# Designing an antibody Fv against a Bacteroidales nuclear pore complex subunit

The target, a Bacteroidales nuclear pore complex subunit or one domain of it: MAKLLIMATDESPQIMFDPSRGILDVFGKSLPENINDFYSPLDQAVAKYVENPQPETTISFDLVYLNSASTKRILEIIYHFEKLYKSGAKVILNWYYDQFDEDMRDEGEDFARLTDLPVKMIEKLERL

The starting Fv, numbered sequentially along its heavy (H:) and light (L:) chains: VH: EVQLVESGGGLVQPKGSLKLSCATSGFTKNDGHMHWVRQAPGKDLEWVARISSENNNYATYYAASVKDRITISRDDSQSMLYLEMNSLRSEDTAMYYCVRREKGQYGIPLIFWGQGTTLTVSS VL: EIQMTQTTSSLSASLGDRVTISCRASQDISKYLNWYQQQPDGAVKLLIYYTTNLQSGVPSRFSGSGSGTDYSLTITNLEQEDIATYFCQQFHTRTWTFGGGTKLEIK

This is the structural model for those sequences.
């Protein structure tokens, strides 16, 4: 399967999905105007990946802003990986948040409550 | 400069209703969460309610002590925060503060307090 | 709901003293704790965010420490302007709670 690379904008995150390594990285701000259009390619790629996955899959979210519409789409993507995890594969979700950013901390904790995936909450030091 | 100015306090009879207002100005971002915090005379600060920003779909949270009697709301087009209170009790007598929490660089909190408005519930 | 306890409601100290104000949480709050200063006229401002970080414009004689359930605010070289009530506040959850406050007086 080919890599999926979407470059960041001021209002949408960078996405790097490498199915050959089982790695998904999402970085930046998630406030895109057309949420469904933005996330549909990723959702489709993940749906296909879980049909023939790597033995270990690592998902990382490193977001500084996230709106409610993005949260819903990200949760749908997480549910694909949850199915994979429940089938016995190793799946880890890393949720990064800035040390003082209670909003991103709370979002990650919400995802941890809404899914059976092992979620690692990773606190980042202040960026100077 | 940033300002938060509460208004609408006063003297009300028990079981009455009142709507407090907070006018905000000088904020350059619209990602702030808004709170009401109260303090009865000679007592502790008590958090009352929160309404989140538009990005969080204006989600609301209430202290258990006031749930079902109080409604927090905001109007971003007019830069206003509101607290509607019903079935007022003597224990609602307090100074009511408008508080805004917004996210600065790297998530560093910027927390701003108004000067407060006094609500007195008397018999 | 997370309860915040400041067991000392009032402290008396002399100018130039070092004072320490304690705050205990009912559960681990992972350093998600702020300190506020309330002036005698009722004005409130943030002093310290996330346990140890000094807000801009706050004198360096203020400091915070703690982890888990136990936190403290320290004021060194006490000055007249430090007469105030000090509140801790957790933000571990979306539903804030405050400590009962510690009133600092100069004897």
């Amino acid at each position: 399967m080919a890599k999926l690379l979407i470059m960041a904008t001021d209002e949408s995150p960078q996405i790097m999905f490498d199915p050959s390594r089982g790695i998904l990285d999402v970085f930046g701000k998630s406030l895109p105007e057309n949420i469904n259009d933005f996330y549909s390619p990723l959702d489709q790629a993940v749906a296909k990946y879980v049909e023939n996955p790597q033995p270990e899959t690592t998902i990382s979210f490193d977001l500084v802003y996230l709106n409610s519409a993005s949260t819903k789409r990200i949760l749908e993507i997480i549910y694909h990986f949850e199915k994979l995890y429940k089938s016995g594969a190793k799946v880890i979700l890393n949720w990064y948040y800035d040390q003082f950013d209670e909003d991103m901390r709370d979002e990650g904790e919400d995802f941890a409550r809404l899914t059976d995936l092992p979620v690692k909450m990773i606190e980042k030091l202040e960026r100077l | 400069e940033v300002q938060l100015v509460e208004s609408g306090g006063g003297l009300v009879q028990p079981k009455g209703s009142l709507k407090l207002s907070c006018a905000t100005s000088g904020f350059t971002k619209n990602d702030g969460h808004m709170h009401w915090v109260r303090q009865a005379p000679g007592k502790d600060l008590e958090w009352v309610a929160r309404i989140s920003s538009e990005n969080n779909n204006y989600a609301t949270y209430y202290a258990a002590s006031v749930k079902d009697r109080i409604t927090i709301s905001r109007d971003d087009s007019q830069s206003m925060l509101y607290l509607e209170m019903n079935s007022l009790r003597s224990e609602d007598t307090a100074m009511y503060y408008c508080v805004r929490r917004e996210k600065g660089q790297y998530g560093i909190p910027l927390i701003f307090w108004g000067q407060g408005t006094t609500l007195t519930v008397s018999s | 709901e997370i309860q915040m306890t400041q067991t000392t409601s009032s402290l008396s100290a002399s100018l130039g003293d070092r004072v320490t104000i304690s705050c205990r949480a009912s559960q681990d709050i992972s350093k998600y704790l702020n300190w506020y200063q309330q002036q005698p006229d009722g004005a409130v401002k943030l002093l310290i965010y996330y346990t140890t970080n000094l807000q801009s414009g706050v004198p360096s004689r203020f400091s915070g420490s703690g982890s888990g359930t136990d936190y403290s605010l320290t004021i060194t070289n006490l000055e007249q302007e430090d007469i105030a009530t000090y509140f801790c506040q957790q933000f571990h959850t979306r539903t804030w709670t405050f400590g009962g406050g510690t009133k600092l007086e100069i004897k």

Every structure and binding outcome here comes from computation, not measurement.

## CDR-H3 and the light-chain tyrosines

Does predicted binding survive H:Y106F/L:Y32I intact? No, it weakens sharply. In the baseline, the best design so far, H:Tyr106 rests against target Arg127 (target residues carry no prefix), while L:Tyr32 in CDR-L1 hydrogen-bonds to Tyr97 and lies against Arg105. The mutations remove both hydroxyls and one aromatic ring. The variant cannot be placed reliably on the target, so neither mutation can be singled out.

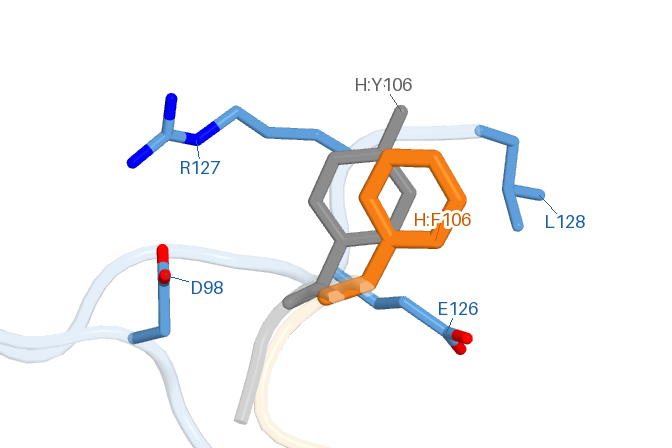
H:Y106F is laid onto the earlier pose near Asp98, Glu126 and Arg127, with the old side chain gray, the new one orange and target residues blue. In every panel, a dashed line is a polar contact in that particular model; the text goes by what most predictions agree on, which may be fewer bonds.

Is the L:Y32N variant predicted to be a poorer binder than the baseline? No, an equivalent one, and the baseline stays. Asparagine gives up the bond to Tyr97 and replaces the ring's packing against Arg105 with a hydrogen bond. The ring seems dispensable when a small, neutral side chain can engage that arginine another way.

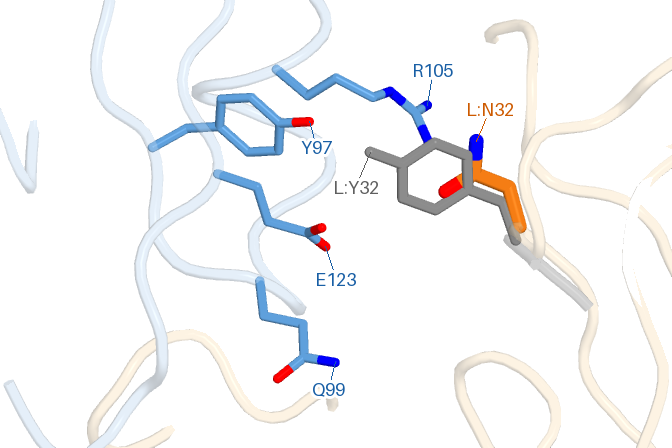
L:Y32N is shown with Tyr97, Gln99, Arg105 and Glu123.

Is H:Y106V/L:Y49L expected to be beneficial, detrimental or neutral? Detrimental. H:Tyr106 leans on Arg127 and the framework residue L:Tyr49 on Phe100, but neither replacement keeps a lasting contact. H:Lys103 also stops packing against Asp101. The shorter aliphatic side chains probably lack the reach of the rings, though their separate costs are unknown.

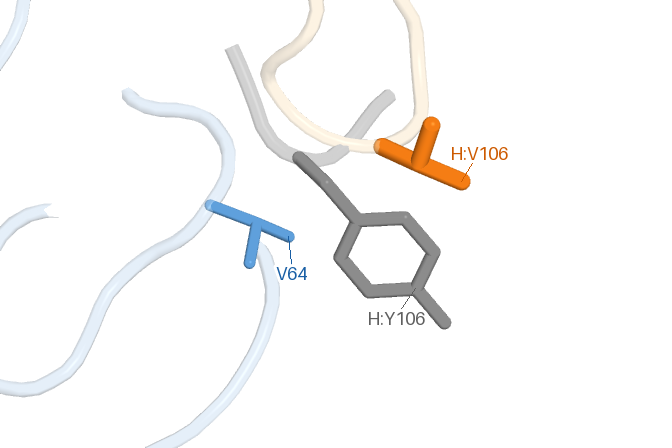
H:Y106V is shown with Val64, the old binder laid onto the new pose.

Does modelled binding hold up under H:I108L? No, it weakens. Both isomers touch Phe100, and the differences appear elsewhere. H:Lys103 loses its bond to the Val64 backbone and its contact with Tyr65, and H:Asn55 leaves Asn67. New hydrogen bonds, from H:Asn55 to Tyr65 and from L:Tyr49 to Glu102, apparently do not compensate. Moving the side chain's branch point may shift how CDR-H3 sits.

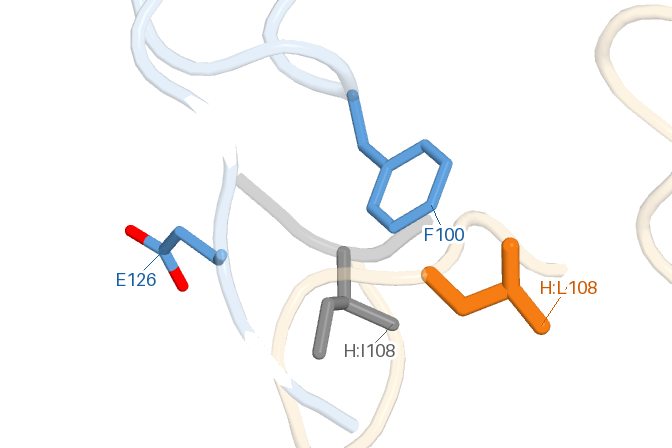
H:I108L is shown with Phe100 and Glu126.

Is L:Y49Q/L:T93I computed to bind more poorly than the baseline? Yes, it is. Glutamine loses the tyrosine's contact with Phe100, while L:93 only grazes Arg105 as either residue. H:Pro109 now meets Phe100 and H:Asn55 trades Asn67 for Tyr65, but H:Lys103 no longer lies against Tyr65 or Asp101. Both variants lacking L:Tyr49 fare worse, which suggests that Phe100 favors an aromatic neighbor, although each carries a second mutation.

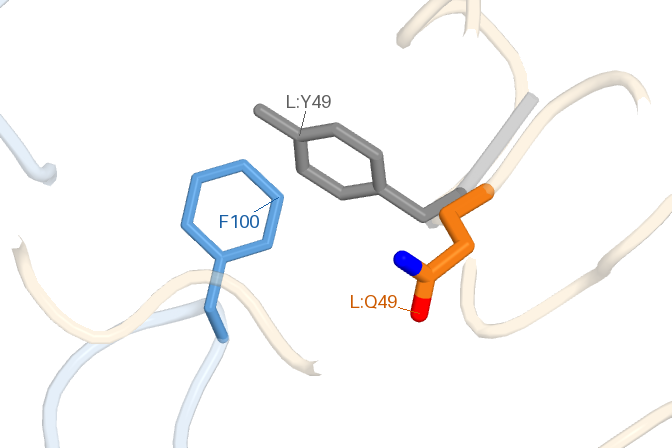
L:Y49Q is shown with Phe100.

Is the predicted effect of H:Y106H helpful, harmful or neutral? Neutral, and the mutation is not kept. Histidine gives up the packing against Arg127 and only brushes Asp98, Phe100 and Glu126, while H:His33 loses its packing with Asp103. Since this costs so little, the Arg127 contact is probably not a major support.

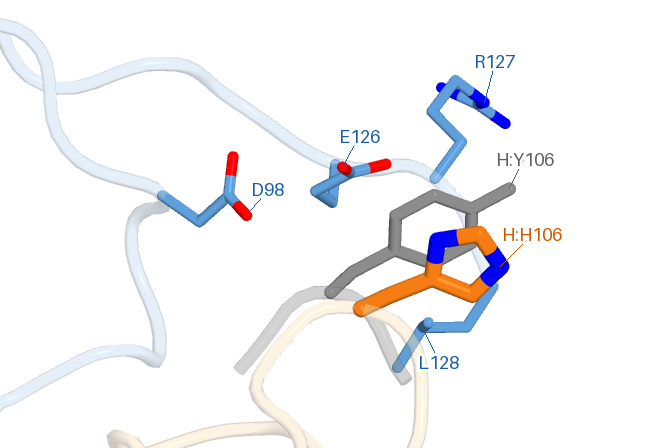
H:Y106H is shown with Asp98, Glu126, Arg127 and Leu128.

## CDR-H3 and the light-chain loops around Glu102

Does predicted binding withstand H:R101N/L:F91Q? No, it falls steeply. In the baseline, H:Arg101 forms salt bridges with Glu102 and Asp103, while L:Phe91 presses against Glu102 and bonds to Arg105 through its own backbone. Asparagine is shorter than arginine and uncharged, so the two acids plausibly lose their partner. With two mutations and no dependable model of the complex, that remains an inference.

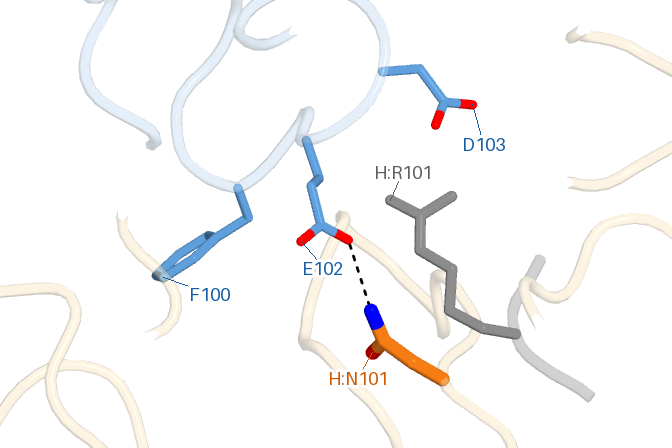
H:R101N is shown with Phe100, Glu102 and Asp103.

Is the L:Y32H variant expected to be a poorer binder than the baseline? Yes, a poorer one. Histidine hydrogen-bonds to Glu123 and abandons both Tyr97 and Arg105. Elsewhere, H:Tyr106 leaves Arg127, while H:Arg50 gains Asp106, H:Pro109 gains Phe100 and L:Trp96 gains Glu102. The tolerated asparagine keeps hold of Arg105, so losing that contact may be what sets histidine apart.

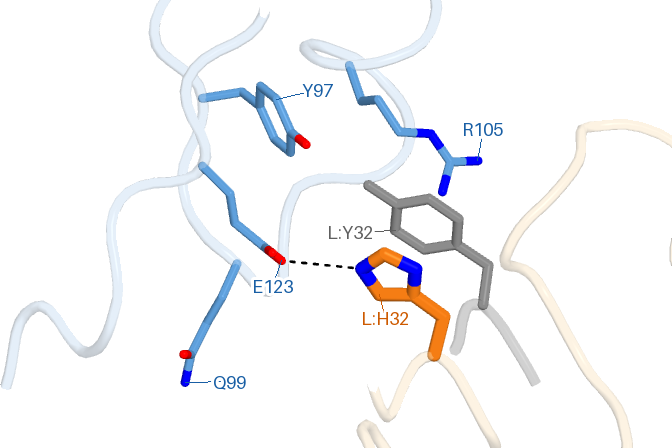
L:Y32H is shown with Tyr97, Gln99, Arg105 and Glu123.

Does L:F91H come out as beneficial, detrimental or neutral in the prediction? Neutral, leaving the baseline unchanged. Histidine still lies against Glu102 and adds a hydrogen bond to it, which a phenyl ring cannot offer. However, the backbone bond to Arg105 disappears, and the gain and loss may roughly cancel.

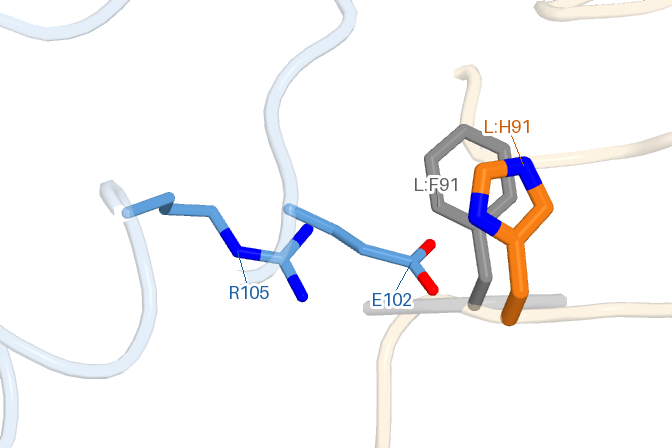
L:F91H is shown with Glu102 and Arg105.

Does computed binding come through H:Y106P intact? No, it weakens greatly, and no trustworthy bound arrangement emerges. Losing the tyrosine's contact with Arg127 is unlikely to be the whole cause, since histidine loses it harmlessly. Proline restricts the backbone and removes an amide hydrogen, so it may distort CDR-H3.

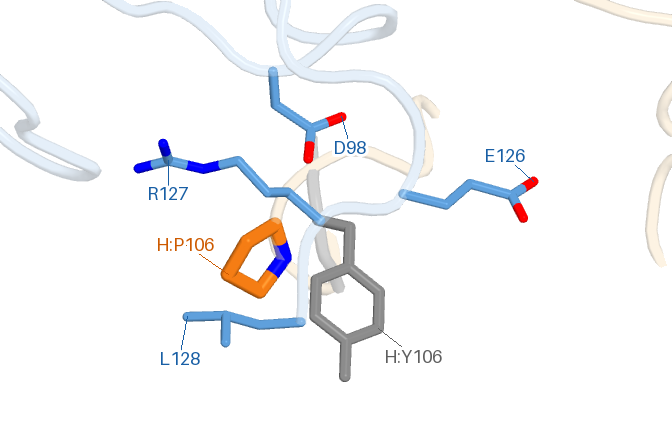
H:Y106P is shown with Asp98, Glu126, Arg127 and Leu128.

Is H:G107R/L:F91I a poorer predicted binder than the baseline? Yes, far poorer. H:Gly107 skims Asp98, Phe100 and Asp101, and L:Phe91 contacts Glu102 and Arg105. Arginine might suit the nearby acids by charge, but it needs much more room than glycine, while isoleucine puts a branched side chain in place of a flat ring. The variant's placement is too uncertain to show which matters.

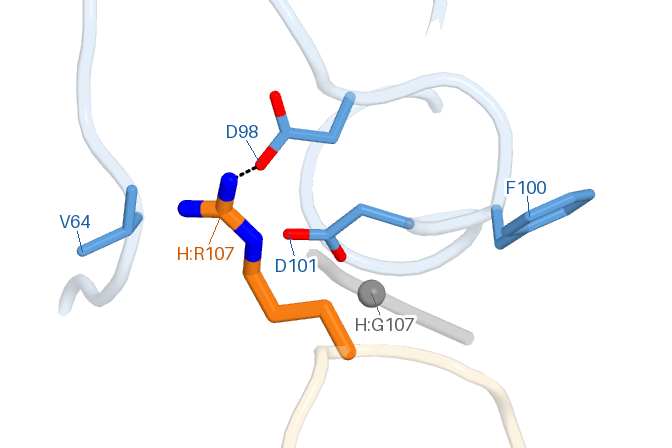
H:G107R is shown with Val64, Asp98, Phe100 and Asp101.

## CDR-H2 and CDR-L3 along the acidic helix

Is H:N56K/L:H92R predicted to help, hurt or make no difference? It helps, and this variant becomes the baseline. H:Asn56 scarcely reaches Leu66, Ser68 and Glu107. Lysine forms a salt bridge with Glu107, hydrogen-bonds to the Leu66 backbone and bonds to Ser68 through its own backbone. L:Arg92 keeps the histidine's backbone bond to Arg105 and adds a salt bridge with Glu109.

Both long, positive side chains thus reach acids on the target helix. That appears to outweigh bringing L:Arg92 near the like-charged Arg105 and losing the contact of H:Asn55 with Asn67. The credit belongs to the pair, since neither is tested alone.

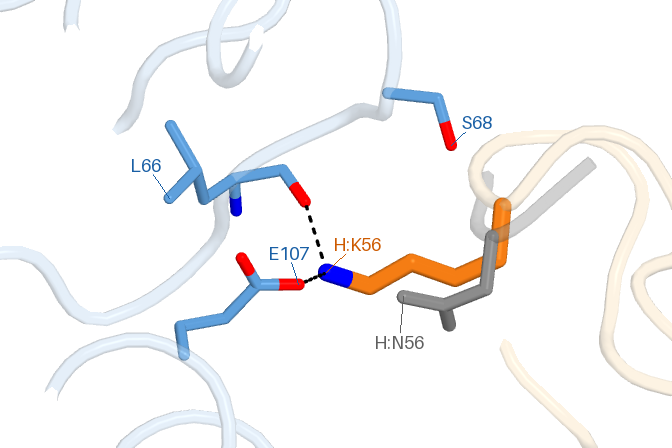
H:N56K is shown with Leu66, Ser68 and Glu107.

Is modelled binding preserved with L:Y32D/L:F91I? No, it weakens. Aspartate forms a salt bridge with Arg105 in place of the tyrosine's packing and its bond to Tyr97, while isoleucine keeps the phenylalanine's contacts. In the heavy chain, H:Asp31 loses Tyr65 and H:Lys103 loses the Val64 backbone, although H:Asn55 gains Tyr65 and H:Lys56 gains Asp103. Engaging Arg105 is evidently no guarantee. An added negative charge may suit this acidic surface poorly, but the isoleucine could also contribute.

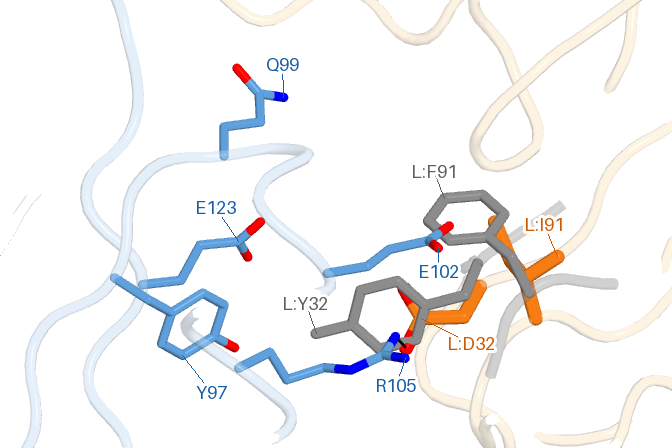
L:Y32D/L:F91I is shown with Tyr97, Gln99, Glu102, Arg105 and Glu123.

Is the L:F91S variant computed to be a poorer binder than the baseline? No, it is a better one, and the mutation is carried forward. Serine replaces the ring's packing against Glu102 with a hydrogen bond and, unlike histidine, retains the backbone bond to Arg105. L:Tyr32 trades its bond with Tyr97 for one to the Gln99 backbone and settles against Glu102, while H:Asp31 loses Tyr65. A small hydroxyl side chain probably serves the carboxylate well while leaving room for the neighboring tyrosine.

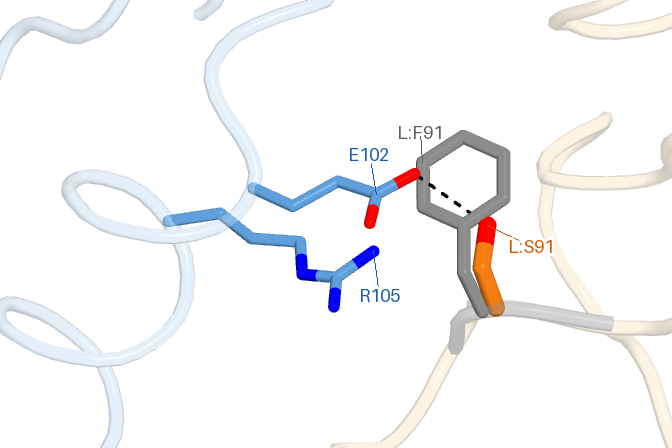
L:F91S is shown with Glu102 and Arg105.

Is the expected effect of H:R50Y beneficial, detrimental or neutral? Strongly detrimental. H:Arg50 makes only glancing contact with Asp103, whereas tyrosine gains a hydrogen bond to Asp106. H:His33 stops packing against Asp103, but these contacts hardly explain so large a drop. The arginine may contribute longer-range attraction to the acidic helix, or help position its neighbors.

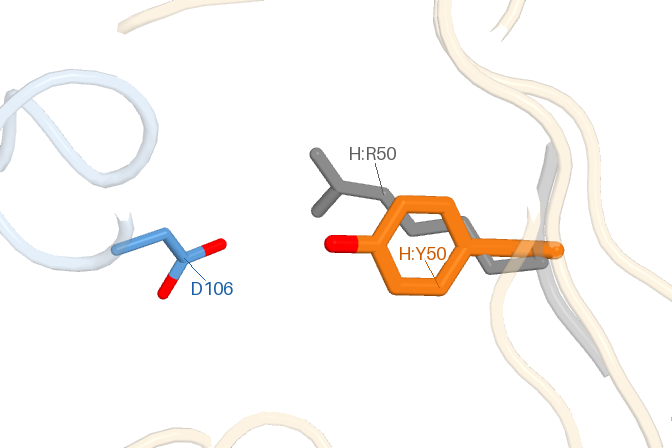
H:R50Y is shown with Asp106, the old binder laid onto the new pose.

## CDR-H3 beside Phe100 and Glu126

Does predicted binding survive H:I108R? Yes, essentially intact, though the baseline keeps isoleucine. Arginine still lies against Phe100 and also reaches Glu126, forming a salt bridge, while H:Asp31 regains its bond to Tyr65. Its long stem may stand in for isoleucine. The extra charge pair brings no clear benefit, perhaps because water competes for an acid on a loop.

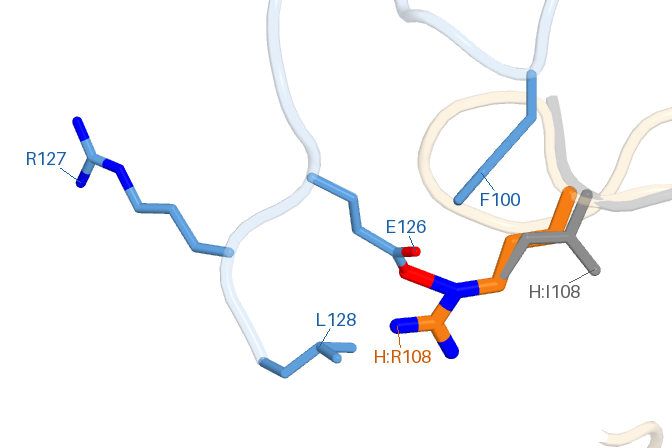
H:I108R is shown with Phe100, Glu126, Arg127 and Leu128.

Is H:G107R on its own expected to bind more poorly than the baseline? Yes, so glycine stays. Where glycine lightly touches Phe100 and Asp101, arginine forms a salt bridge with Glu126, and H:Arg101 gains a bond to the Phe100 backbone. However, H:Lys103 loses its packing against Asp101 and H:Ile108 comes away from Phe100. The added bulk seems to unsettle the loop's fit.

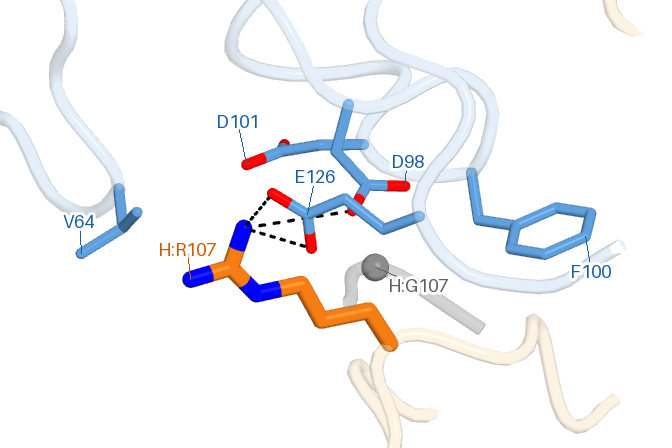
H:G107R is shown with Asp98, Phe100, Asp101 and Glu126.

## The interface as a whole

The best design carries H:N56K/L:F91S/L:H92R and is predicted to bind far better than the start, with a confidently modelled interface: VH: EVQLVESGGGLVQPKGSLKLSCATSGFTKNDGHMHWVRQAPGKDLEWVARISSENKNYATYYAASVKDRITISRDDSQSMLYLEMNSLRSEDTAMYYCVRREKGQYGIPLIFWGQGTTLTVSS VL: EIQMTQTTSSLSASLGDRVTISCRASQDISKYLNWYQQQPDGAVKLLIYYTTNLQSGVPSRFSGSGSGTDYSLTITNLEQEDIATYFCQQSRTRTWTFGGGTKLEIK

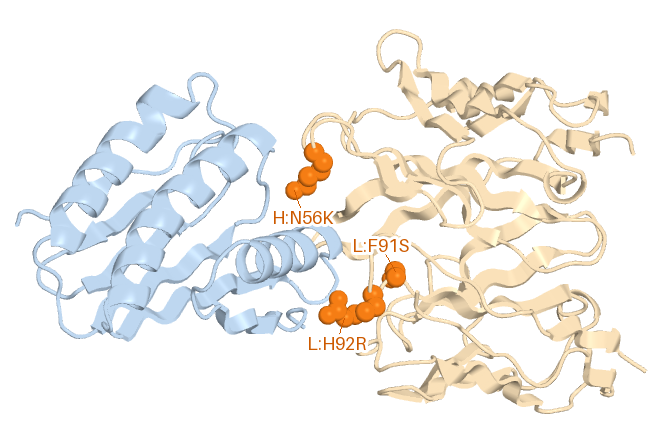
The final complex is shown with the target pale blue, the binder pale orange and the side chains that differ from the start as orange spheres.

The predictions favor long, positive side chains facing the acids from Asp101 to Asp110. H:Lys103 pairs with Asp101, H:Arg101 with Glu102, H:Lys56 with Glu107, L:Arg92 with Glu109, and L:Arg94 with Asp106 and Asp110. H:Arg50 is worth keeping despite its sparse contacts.

Around these charges, they favor a small hydrogen-bonding residue at L:91 and a neutral, polar one at L:32 that stays in touch with Arg105. H:His33 bonds to Asp103 and H:Asn55 to the Ser68 backbone. Phe100 is enclosed by L:Tyr49, L:Tyr50, L:Asn53 and H:Ile108, where arginine also serves but leucine does worse.

They argue against proline at H:106, arginine at H:107 and tyrosine at H:50. Paired mutations also suggest caution about removing H:Arg101 or L:Tyr49, or placing an acid at L:32. A new salt bridge is not enough by itself: those to Glu126 bring no predicted gain, and any addition has to be weighed against the contacts it disturbs.